# Antibody replacements against a Gemella Sui1 domain protein

The target is a translation initiation factor Sui1 domain protein from Gemella, possibly just one domain of it. The site spans strands, adjoining loops and a helical face.

Target sequence: MNWFEITLIDGNRGLINLNNIVDIWKGLNDEYATISQVNGEEIEVPASEYDRLKRALDIKGYVLGGF

Starting antibody Fv: VH: EVQLVQSGAEVKKPGDSLKISCKGSGYTITDYRIGWVRQKPGKGLEWMGIIYPYVSFARYSPSSLGQVSISVDKSISTAYLQWSSLKASDTAMYYCARDPGHLIIVTPSVEFDYWGQGTLVTVSS VL: QSVLTQPPSVSAAPGQKVTISCSGSNSNIRRFYVSWYQQLPETAPKLLIYEDSYRSSGIPDRFSGSKSGTSATLGITGLQTGDEADYYCGTFDYSTKAGVFGTGTKVTVL

Computed backbone of the complex, before any changes:
């Protein structure tokens, strides 16, 4: 569960470890999202990858927009 | 019932250290971010920073970076705001507040759904 | 240096409508959700509106939020004396990578 496969903005595939991730964020109309890591490094992914990860993590019971 | 309960009012002098607390109950603290908001006397709200308790990582406003430290003790569901050396300009009401955004996947926002009662910090010579 | 500008005050008679503007920029209001808070005298703020236009739990439908471009608006219809408070908009700002609140608006019921 800690590892997720992602598509980078250059089209390459990578893995992220959720234990190292601070957040994955995107502006409302942005084409790219940013993965922020605890060590300060950032990874950019396509907005479609943000949407995919949002759905995948919602299914696993993480709270999203909990109003 | 979600509650954020803050430590009591403080009267301090310039140069003093201080650590104020914000204890969450009625929810799992590691599922939500905790922000700190300052309100100087007669002024508006000022966003200071936010902590991600799951990874114990804090983000700060430009004016707060290097001036305060935000931390969390997950074992007692408590977030902290800490100064190593107070200034008179730190006189303010300090609120903690819960951000209900997804722990990992977020659209950046300021969406504080529950607030602590505030801690008044007075710093005078 | 990010500022969300609000009028310092607005006022109206009971039962009337007031609107409160929140003017920002491309680095904040245009890109990120806006929220609104009510601060009654000597109390902590309370969330009214989140994600531009959704009411927080327990908030009556006479409170509404909207956003156009770099500006957001809070509407209060059926104004009541209990609505006398300070109101703040809030959002994220990309240029500072930090949250930001508006300058605040005092609502007075005449």
């Amino acid at each position: 569960m800690n590892w997720f496969e992602i598509t980078l903005i250059d089209g390459n595939r990578g893995l992220i470890n959720l234990n190292n991730i601070v957040d994955i964020w995107k502006g409302l109309n942005d084409e790219y999202a940013t993965i922020s890591q605890v060590n300060g490094e950032e990874i950019e992914v396509p907005a479609s990858e943000y949407d995919r990860l949002k759905r995948a993590l919602d299914i696993k019971g993480y709270v999203l927009g909990g109003f | 019932e979600v509650q954020l309960v803050q430590s009591g009012a403080e009267v301090k002098k310039p140069g003093d250290s201080l650590k104020i607390s914000c204890k969450g109950s009625g929810y799992t603290i590691t599922d939500y971010r905790i922000g700190w908001v300052r309100q100087k006397p007669g002024k508006g709200l000022e966003w200071m920073g936010i902590i991600y308790p799951y990874v114990s990582f804090a983000r700060y406003s430009p004016s707060s970076l290097g001036q305060v430290s935000i931390s969390v003790d997950k074992s007692i569901s408590t977030a902290y705001l800490q100064w190593s050396s107070l200034k008179a300009s730190d006189t303010a009401m300090y609120y903690c507040a819960r951000d209900p955004g997804h722990l990992i996947i977020v659209t950046p926002s300021v969406e504080f759904d529950y607030w602590g009662q505030g801690t008044l910090v007075t710093v005078s010579s | 240096q990010s500022v969300l500008t609000q009028p310092p005050s607005v006022s109206a008679a009971p039962g009337q409508k007031v609107t409160i503007s929140c003017s920002g920029s491309n680095s904040n209001i245009r890109r990120f959700y806006v929220s609104w808070y009510q601060q009654l005298p000597e109390t902590a703020p309370k969330l009214l509106i989140y994600e531009d236009s959704y009411r927080s739990s327990g908030i009556p439908d006479r409170f509404s939020g909207s956003k156009s471009g770099t500006s957001a608006t809070l509407g209060i219809t059926g104004l009541q004396t209990g609505d006398e408070a300070d109101y703040y908009c809030g959002t994220f700002d990309y240029s500072t990578k930090a949250g930001v609140f508006g300058t605040g608006t005092k609502v007075t019921v005449l």

All structures and binding effects here are computed, and none is measured. Numbering is sequential along each chain. Antibody residues are labelled heavy or light; unlabelled residues are the target's. Each variant is made from, and compared with, the incumbent, the best design so far.

## Heavy p.Phe57Ser

Heavy Phe57, in CDR-H2, rests against Val22 and Val38. With serine, the design is predicted to bind far worse. The variant has no reliable pose, but a small polar side chain probably cannot cover these valines as the ring does.

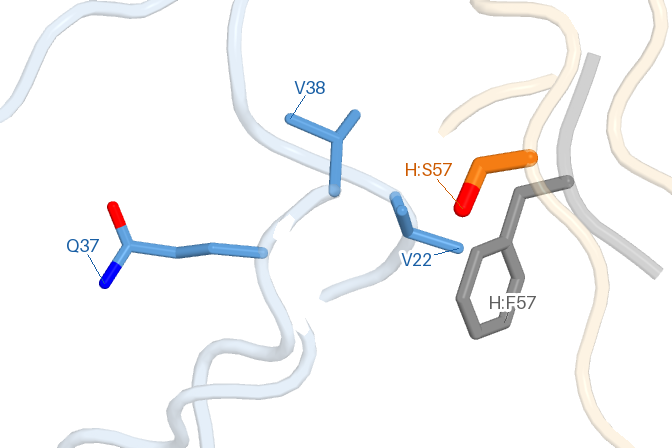
Heavy p.Phe57Ser beside Val22 and Val38, with the old side chain gray, the new one orange and target residues blue. Throughout, dashed lines are the polar contacts of just the one model drawn; only those that persist from model to model count as bonds in the text.

## Heavy p.Val106Ile, heavy p.Asp113Gly and light p.Tyr50Gln

In CDR-H3, heavy Val106 touches Asp23 and Trp25, while its backbone hydrogen-bonds to Tyr50 and the Ile24 backbone. Heavy Asp113 and framework residue light Tyr50 make no steady target contact. This variant ranks lower.

The pose shifts: heavy Ile106 keeps only the Tyr50 bond and heavy Ile105 loses Leu53, although the light chain gains contacts with Trp25 and Glu42. Crowding at heavy 106 is plausible, but the other replacements could contribute.

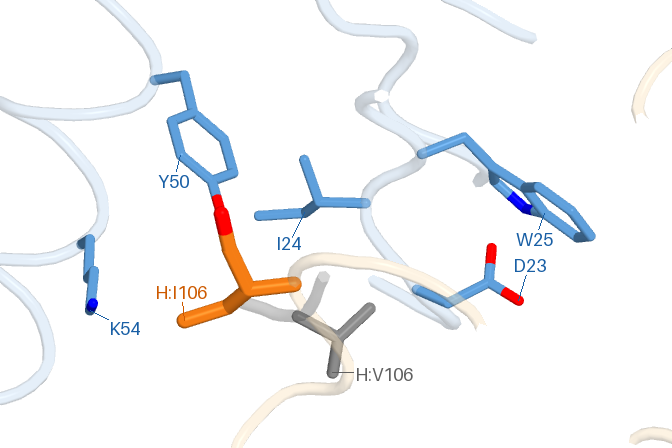
Heavy p.Val106Ile with Asp23, Ile24, Trp25 and Tyr50.

## Heavy p.Val106Gly

This replacement removes the same valine's side chain from Asp23 and Trp25. The variant is predicted to bind better and becomes the incumbent.

Glycine hydrogen-bonds to the backbones of Ile24 and Lys26, heavy Thr107 trades its Tyr50 bond for the Lys26 backbone, and heavy Ile104 reaches Tyr62. Glycine's small size and flexibility probably let the loop pair more closely with the target strand.

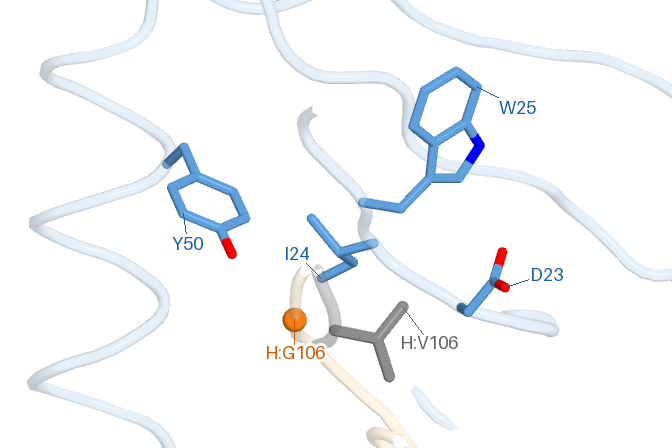
Heavy p.Val106Gly with Asp23, Ile24, Trp25 and Tyr50.

## Heavy p.Arg59His

Heavy Arg59, in CDR-H2, forms a salt bridge with Asp23 and a hydrogen bond to Ser36. Histidine is expected to hurt. It loses both and merely grazes Val22, presumably because it is shorter and mostly uncharged. Contacts with Phe67 also disappear elsewhere.

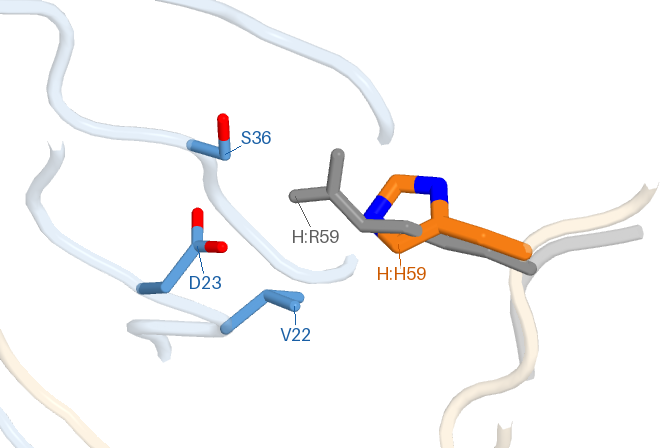
Heavy p.Arg59His near Val22, Asp23 and Ser36.

## Heavy p.Thr107Ile

Heavy Thr107, in CDR-H3, bonds to the Lys26 backbone and leans on Leu28. Isoleucine is superior by the score and is carried forward. It keeps Leu28 but gives up the hydrogen bond, suggesting that a nonpolar partner for this leucine is worth more than the hydroxyl.

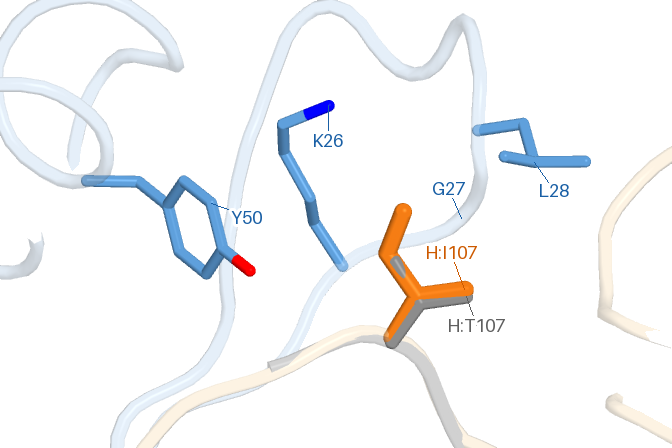
Heavy p.Thr107Ile beside Lys26, Gly27 and Leu28.

## Heavy p.Asp99Gln

Heavy Asp99, in CDR-H3, has no stable target contact. Glutamine is predicted to be neutral, so the incumbent stays. It too sits clear of the target, and the contacts gained and lost elsewhere may offset one another.

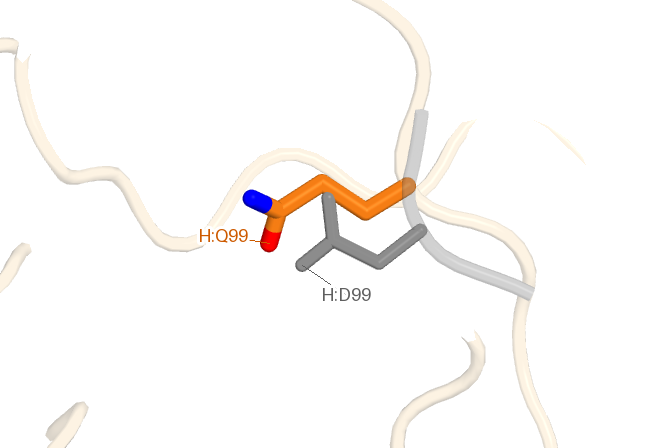
Heavy p.Asp99Gln, with no target residue close enough to draw.

## Heavy p.Tyr52Phe

Heavy Tyr52, in CDR-H2, lies against Val22 and Asp23 and hydrogen-bonds to the latter. The variant ranks about level and is not kept. Phenylalanine preserves the packing without the bond, so the ring seems to matter more than its hydroxyl.

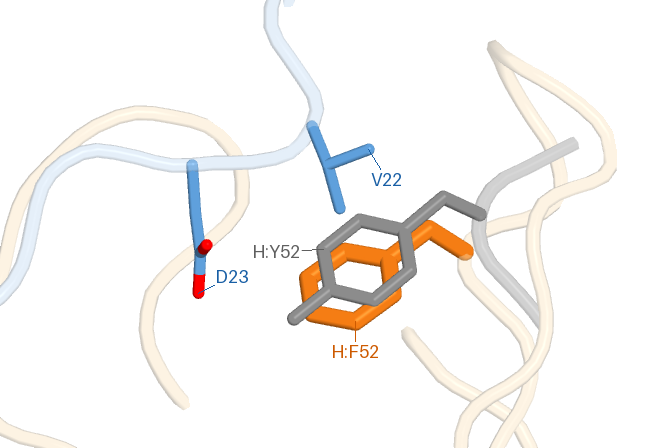
Heavy p.Tyr52Phe beside Val22 and Asp23.

## Heavy p.Asp31Glu, light p.Tyr33Glu and light p.Tyr94Trp

Heavy Asp31, in CDR-H1, lacks a steady target partner; light Tyr33 in CDR-L1 covers Leu28, and light Tyr94 in CDR-L3 meets Trp25. Together the replacements are predicted to be strongly deleterious.

No dependable pose emerges. A charge beside Leu28 or a larger ring against Trp25 could be responsible, but the effects cannot be separated.

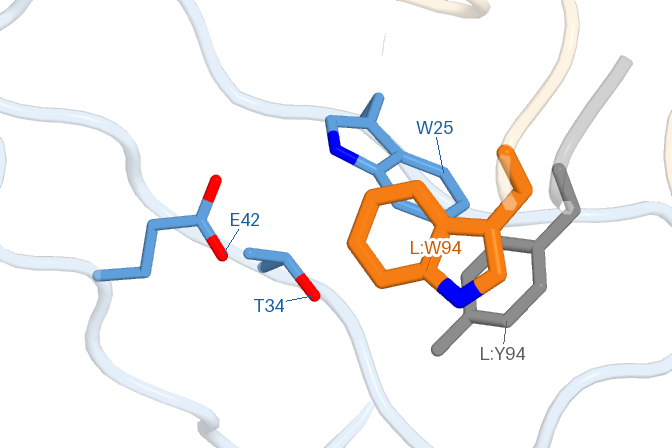
Light p.Tyr94Trp with Trp25, Thr34 and Glu42.

## Heavy p.His102Phe, p.Ile105Val and p.Glu111Asp

Within CDR-H3, heavy His102 touches and hydrogen-bonds to Asp23, heavy Ile105 nestles among Ile24, Tyr50, Leu53, Lys54 and Leu57, and heavy Glu111 has no steady contact. Predicted binding is about unchanged, and the incumbent stands.

Heavy Phe102 loses the bond but adds Trp25, heavy Val105 loses Leu53, and heavy Asp111 meets Phe67. These gains and losses may cancel.

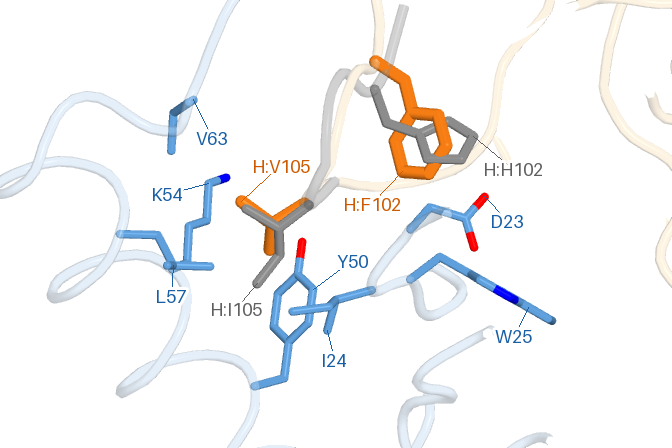
Heavy p.Ile105Val and p.His102Phe with Asp23, Ile24, Trp25, Tyr50, Lys54 and Leu57.

## Heavy p.Ile107Tyr

Heavy Ile107 contacts Leu28 in the incumbent. Tyrosine here ranks far lower. The ring spreads over Lys26, Gly27 and Leu28, while heavy Tyr54 loses its bond to the Val22 backbone and light Lys97 leaves Trp25. A bulky ring may unsettle the wider interface despite touching more locally.

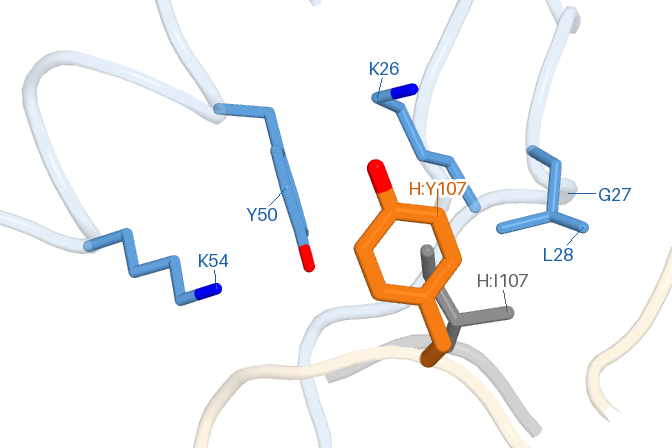
Heavy p.Ile107Tyr beside Lys26, Gly27 and Leu28.

## Heavy p.Thr28Asp, p.Ile104Leu and p.Ile105Val

Heavy Thr28, in CDR-H1, makes no lasting contact. Heavy Ile104 pairs with the Ile24 backbone and touches Tyr62, while heavy Ile105 sits between Ile24 and the helix. The variant is about equal by the score and is set aside.

Heavy Leu104 keeps its predecessor's contacts and adds Ile21 and Leu57; heavy Val105 loses Leu53 and Leu57; heavy Asp28 brushes Phe67. One aliphatic neighbour may be compensating for the other.

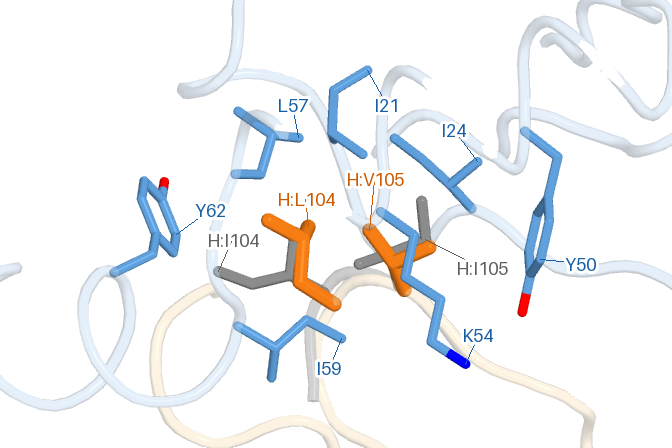
Heavy p.Ile105Val and p.Ile104Leu with Ile21, Ile24, Tyr50, Leu57 and Tyr62.

## Heavy p.Asp31Ser

Heavy Asp31 has no consistent contact with the target. Serine is expected neither to help nor to hurt, and is not retained. It only skims Leu64 and Gly65, which suggests a peripheral position where the charge is dispensable.

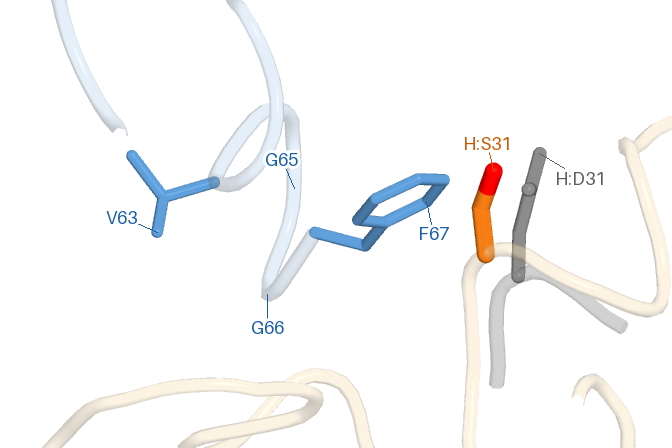
Heavy p.Asp31Ser near Val63, Gly65, Gly66 and Phe67.

## Heavy p.Leu103Ile

Heavy Leu103, in CDR-H3, does not steadily engage the target. Its isomer ranks about the same, leaving the incumbent in place. Isoleucine reaches Leu64, but that contact apparently adds little.

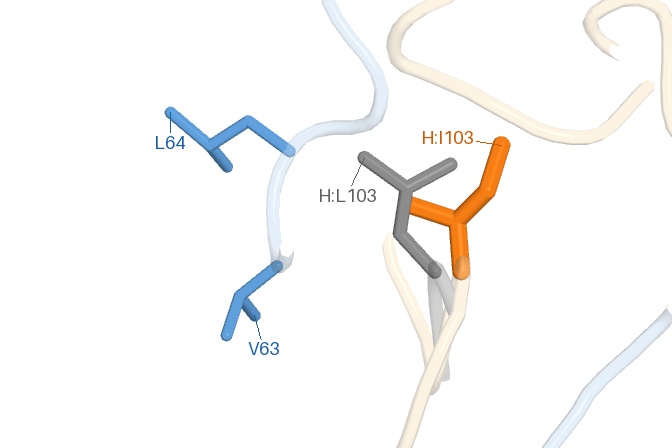
Heavy p.Leu103Ile beside Val63 and Leu64.

## Light p.Tyr33Asp

Light Tyr33 lays its ring on Leu28. With aspartate, the design is predicted to bind much worse and cannot be placed with confidence. A short carboxylate is probably a poor neighbour for leucine, which also fits the earlier variant carrying glutamate here.

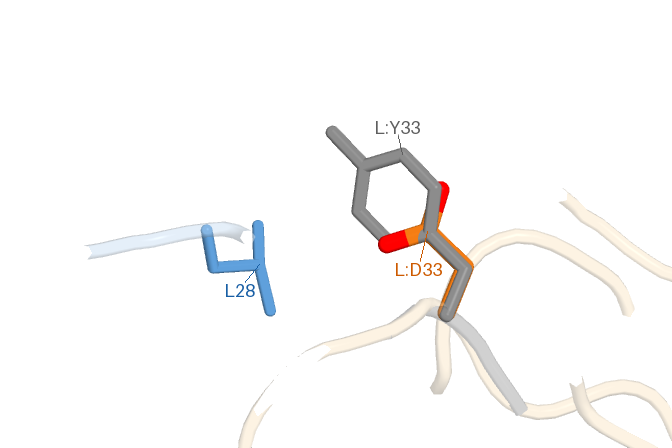
Light p.Tyr33Asp beside Leu28, with the variant laid onto the earlier design's pose.

## Heavy p.Asp31His, p.Tyr54His and p.Gly101Arg

Heavy Tyr54, in CDR-H2, hydrogen-bonds to the Val22 backbone; heavy Asp31 and CDR-H3's heavy Gly101 have no steady target partners. The combination is predicted to be beneficial and becomes the incumbent.

Heavy His54 bonds to the Ile21 backbone and rests on Val22, heavy His31 grazes Tyr62, and heavy Arg101 makes no stable contact. Heavy Ile104 gains packing against Asp23 and Ile24 as heavy His102 leaves Asp23. A closer fit along the strand may explain the gain, but no single replacement can take the credit.

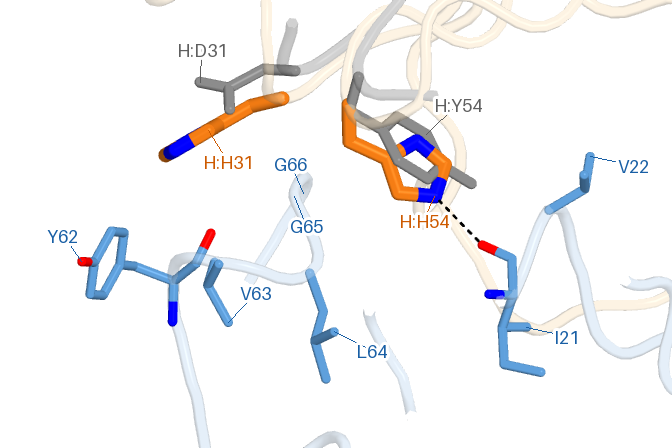
Heavy p.Tyr54His and p.Asp31His with Ile21, Val22 and Tyr62 through Gly66.

## Heavy p.Arg59Lys, heavy p.Ile104Ser and light p.Tyr94Leu

Heavy Arg59 engages Asp23 and Ser36, heavy Ile104 contacts Asp23, Ile24 and Leu64, and light Tyr94 meets Trp25. The variant is inferior by the score and is dropped.

Lysine keeps the salt bridge but loses Ser36, serine keeps only the backbone bond to Ile24, and leucine still touches Trp25. The lost packing and hydrogen bond are plausible causes, though neither is isolated.

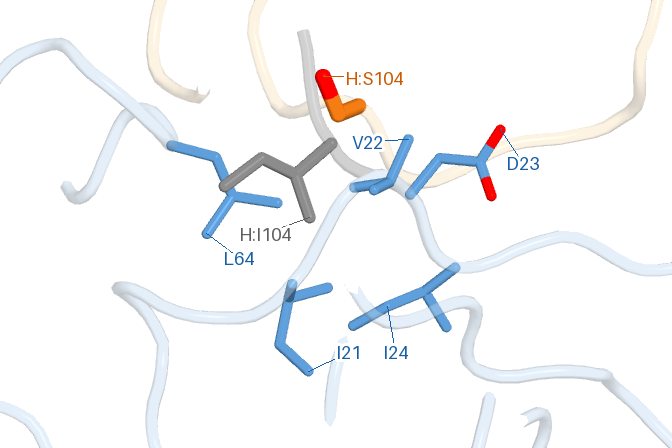
Heavy p.Ile104Ser with Asp23, Ile24 and Leu64.

## The final design and what the target favors

The best design carries heavy p.Val106Gly, p.Thr107Ile, p.Asp31His, p.Tyr54His and p.Gly101Arg. It is predicted to bind far better than the start, with a confidently modelled interface.

Final sequence: VH: EVQLVQSGAEVKKPGDSLKISCKGSGYTITHYRIGWVRQKPGKGLEWMGIIYPHVSFARYSPSSLGQVSISVDKSISTAYLQWSSLKASDTAMYYCARDPRHLIIGIPSVEFDYWGQGTLVTVSS VL: QSVLTQPPSVSAAPGQKVTISCSGSNSNIRRFYVSWYQQLPETAPKLLIYEDSYRSSGIPDRFSGSKSGTSATLGITGLQTGDEADYYCGTFDYSTKAGVFGTGTKVTVL

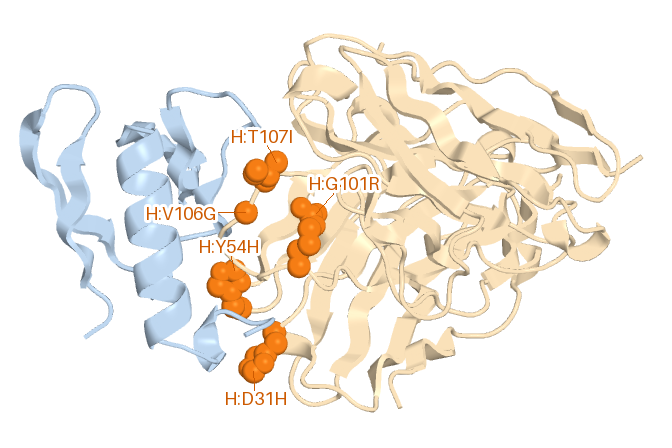
The whole final complex, with the target pale blue, the binder pale orange and side chains that differ from the start as orange spheres.

The predictions favor a CDR-H3 that pairs its backbone with Ile24, with glycine at heavy 106 and a medium-sized nonpolar residue at heavy 107 against Leu28. Aliphatic side chains at heavy 104 and 105 appear to suit the surface between strand and helix, although they are varied only in combinations.

Around this loop, the predictions favor aromatic rings at heavy 57 over Val22 and Val38 and at light 33 over Leu28, plus arginine at heavy 59 for Asp23 and Ser36. Tyrosine or phenylalanine serves at heavy 52, while heavy His31, His54 and Arg101 are supported only as a set. The replacements to avoid are a small polar residue at heavy 57, an acid at light 33, histidine at heavy 59, a large ring at heavy 107 and, probably, added bulk at heavy 106.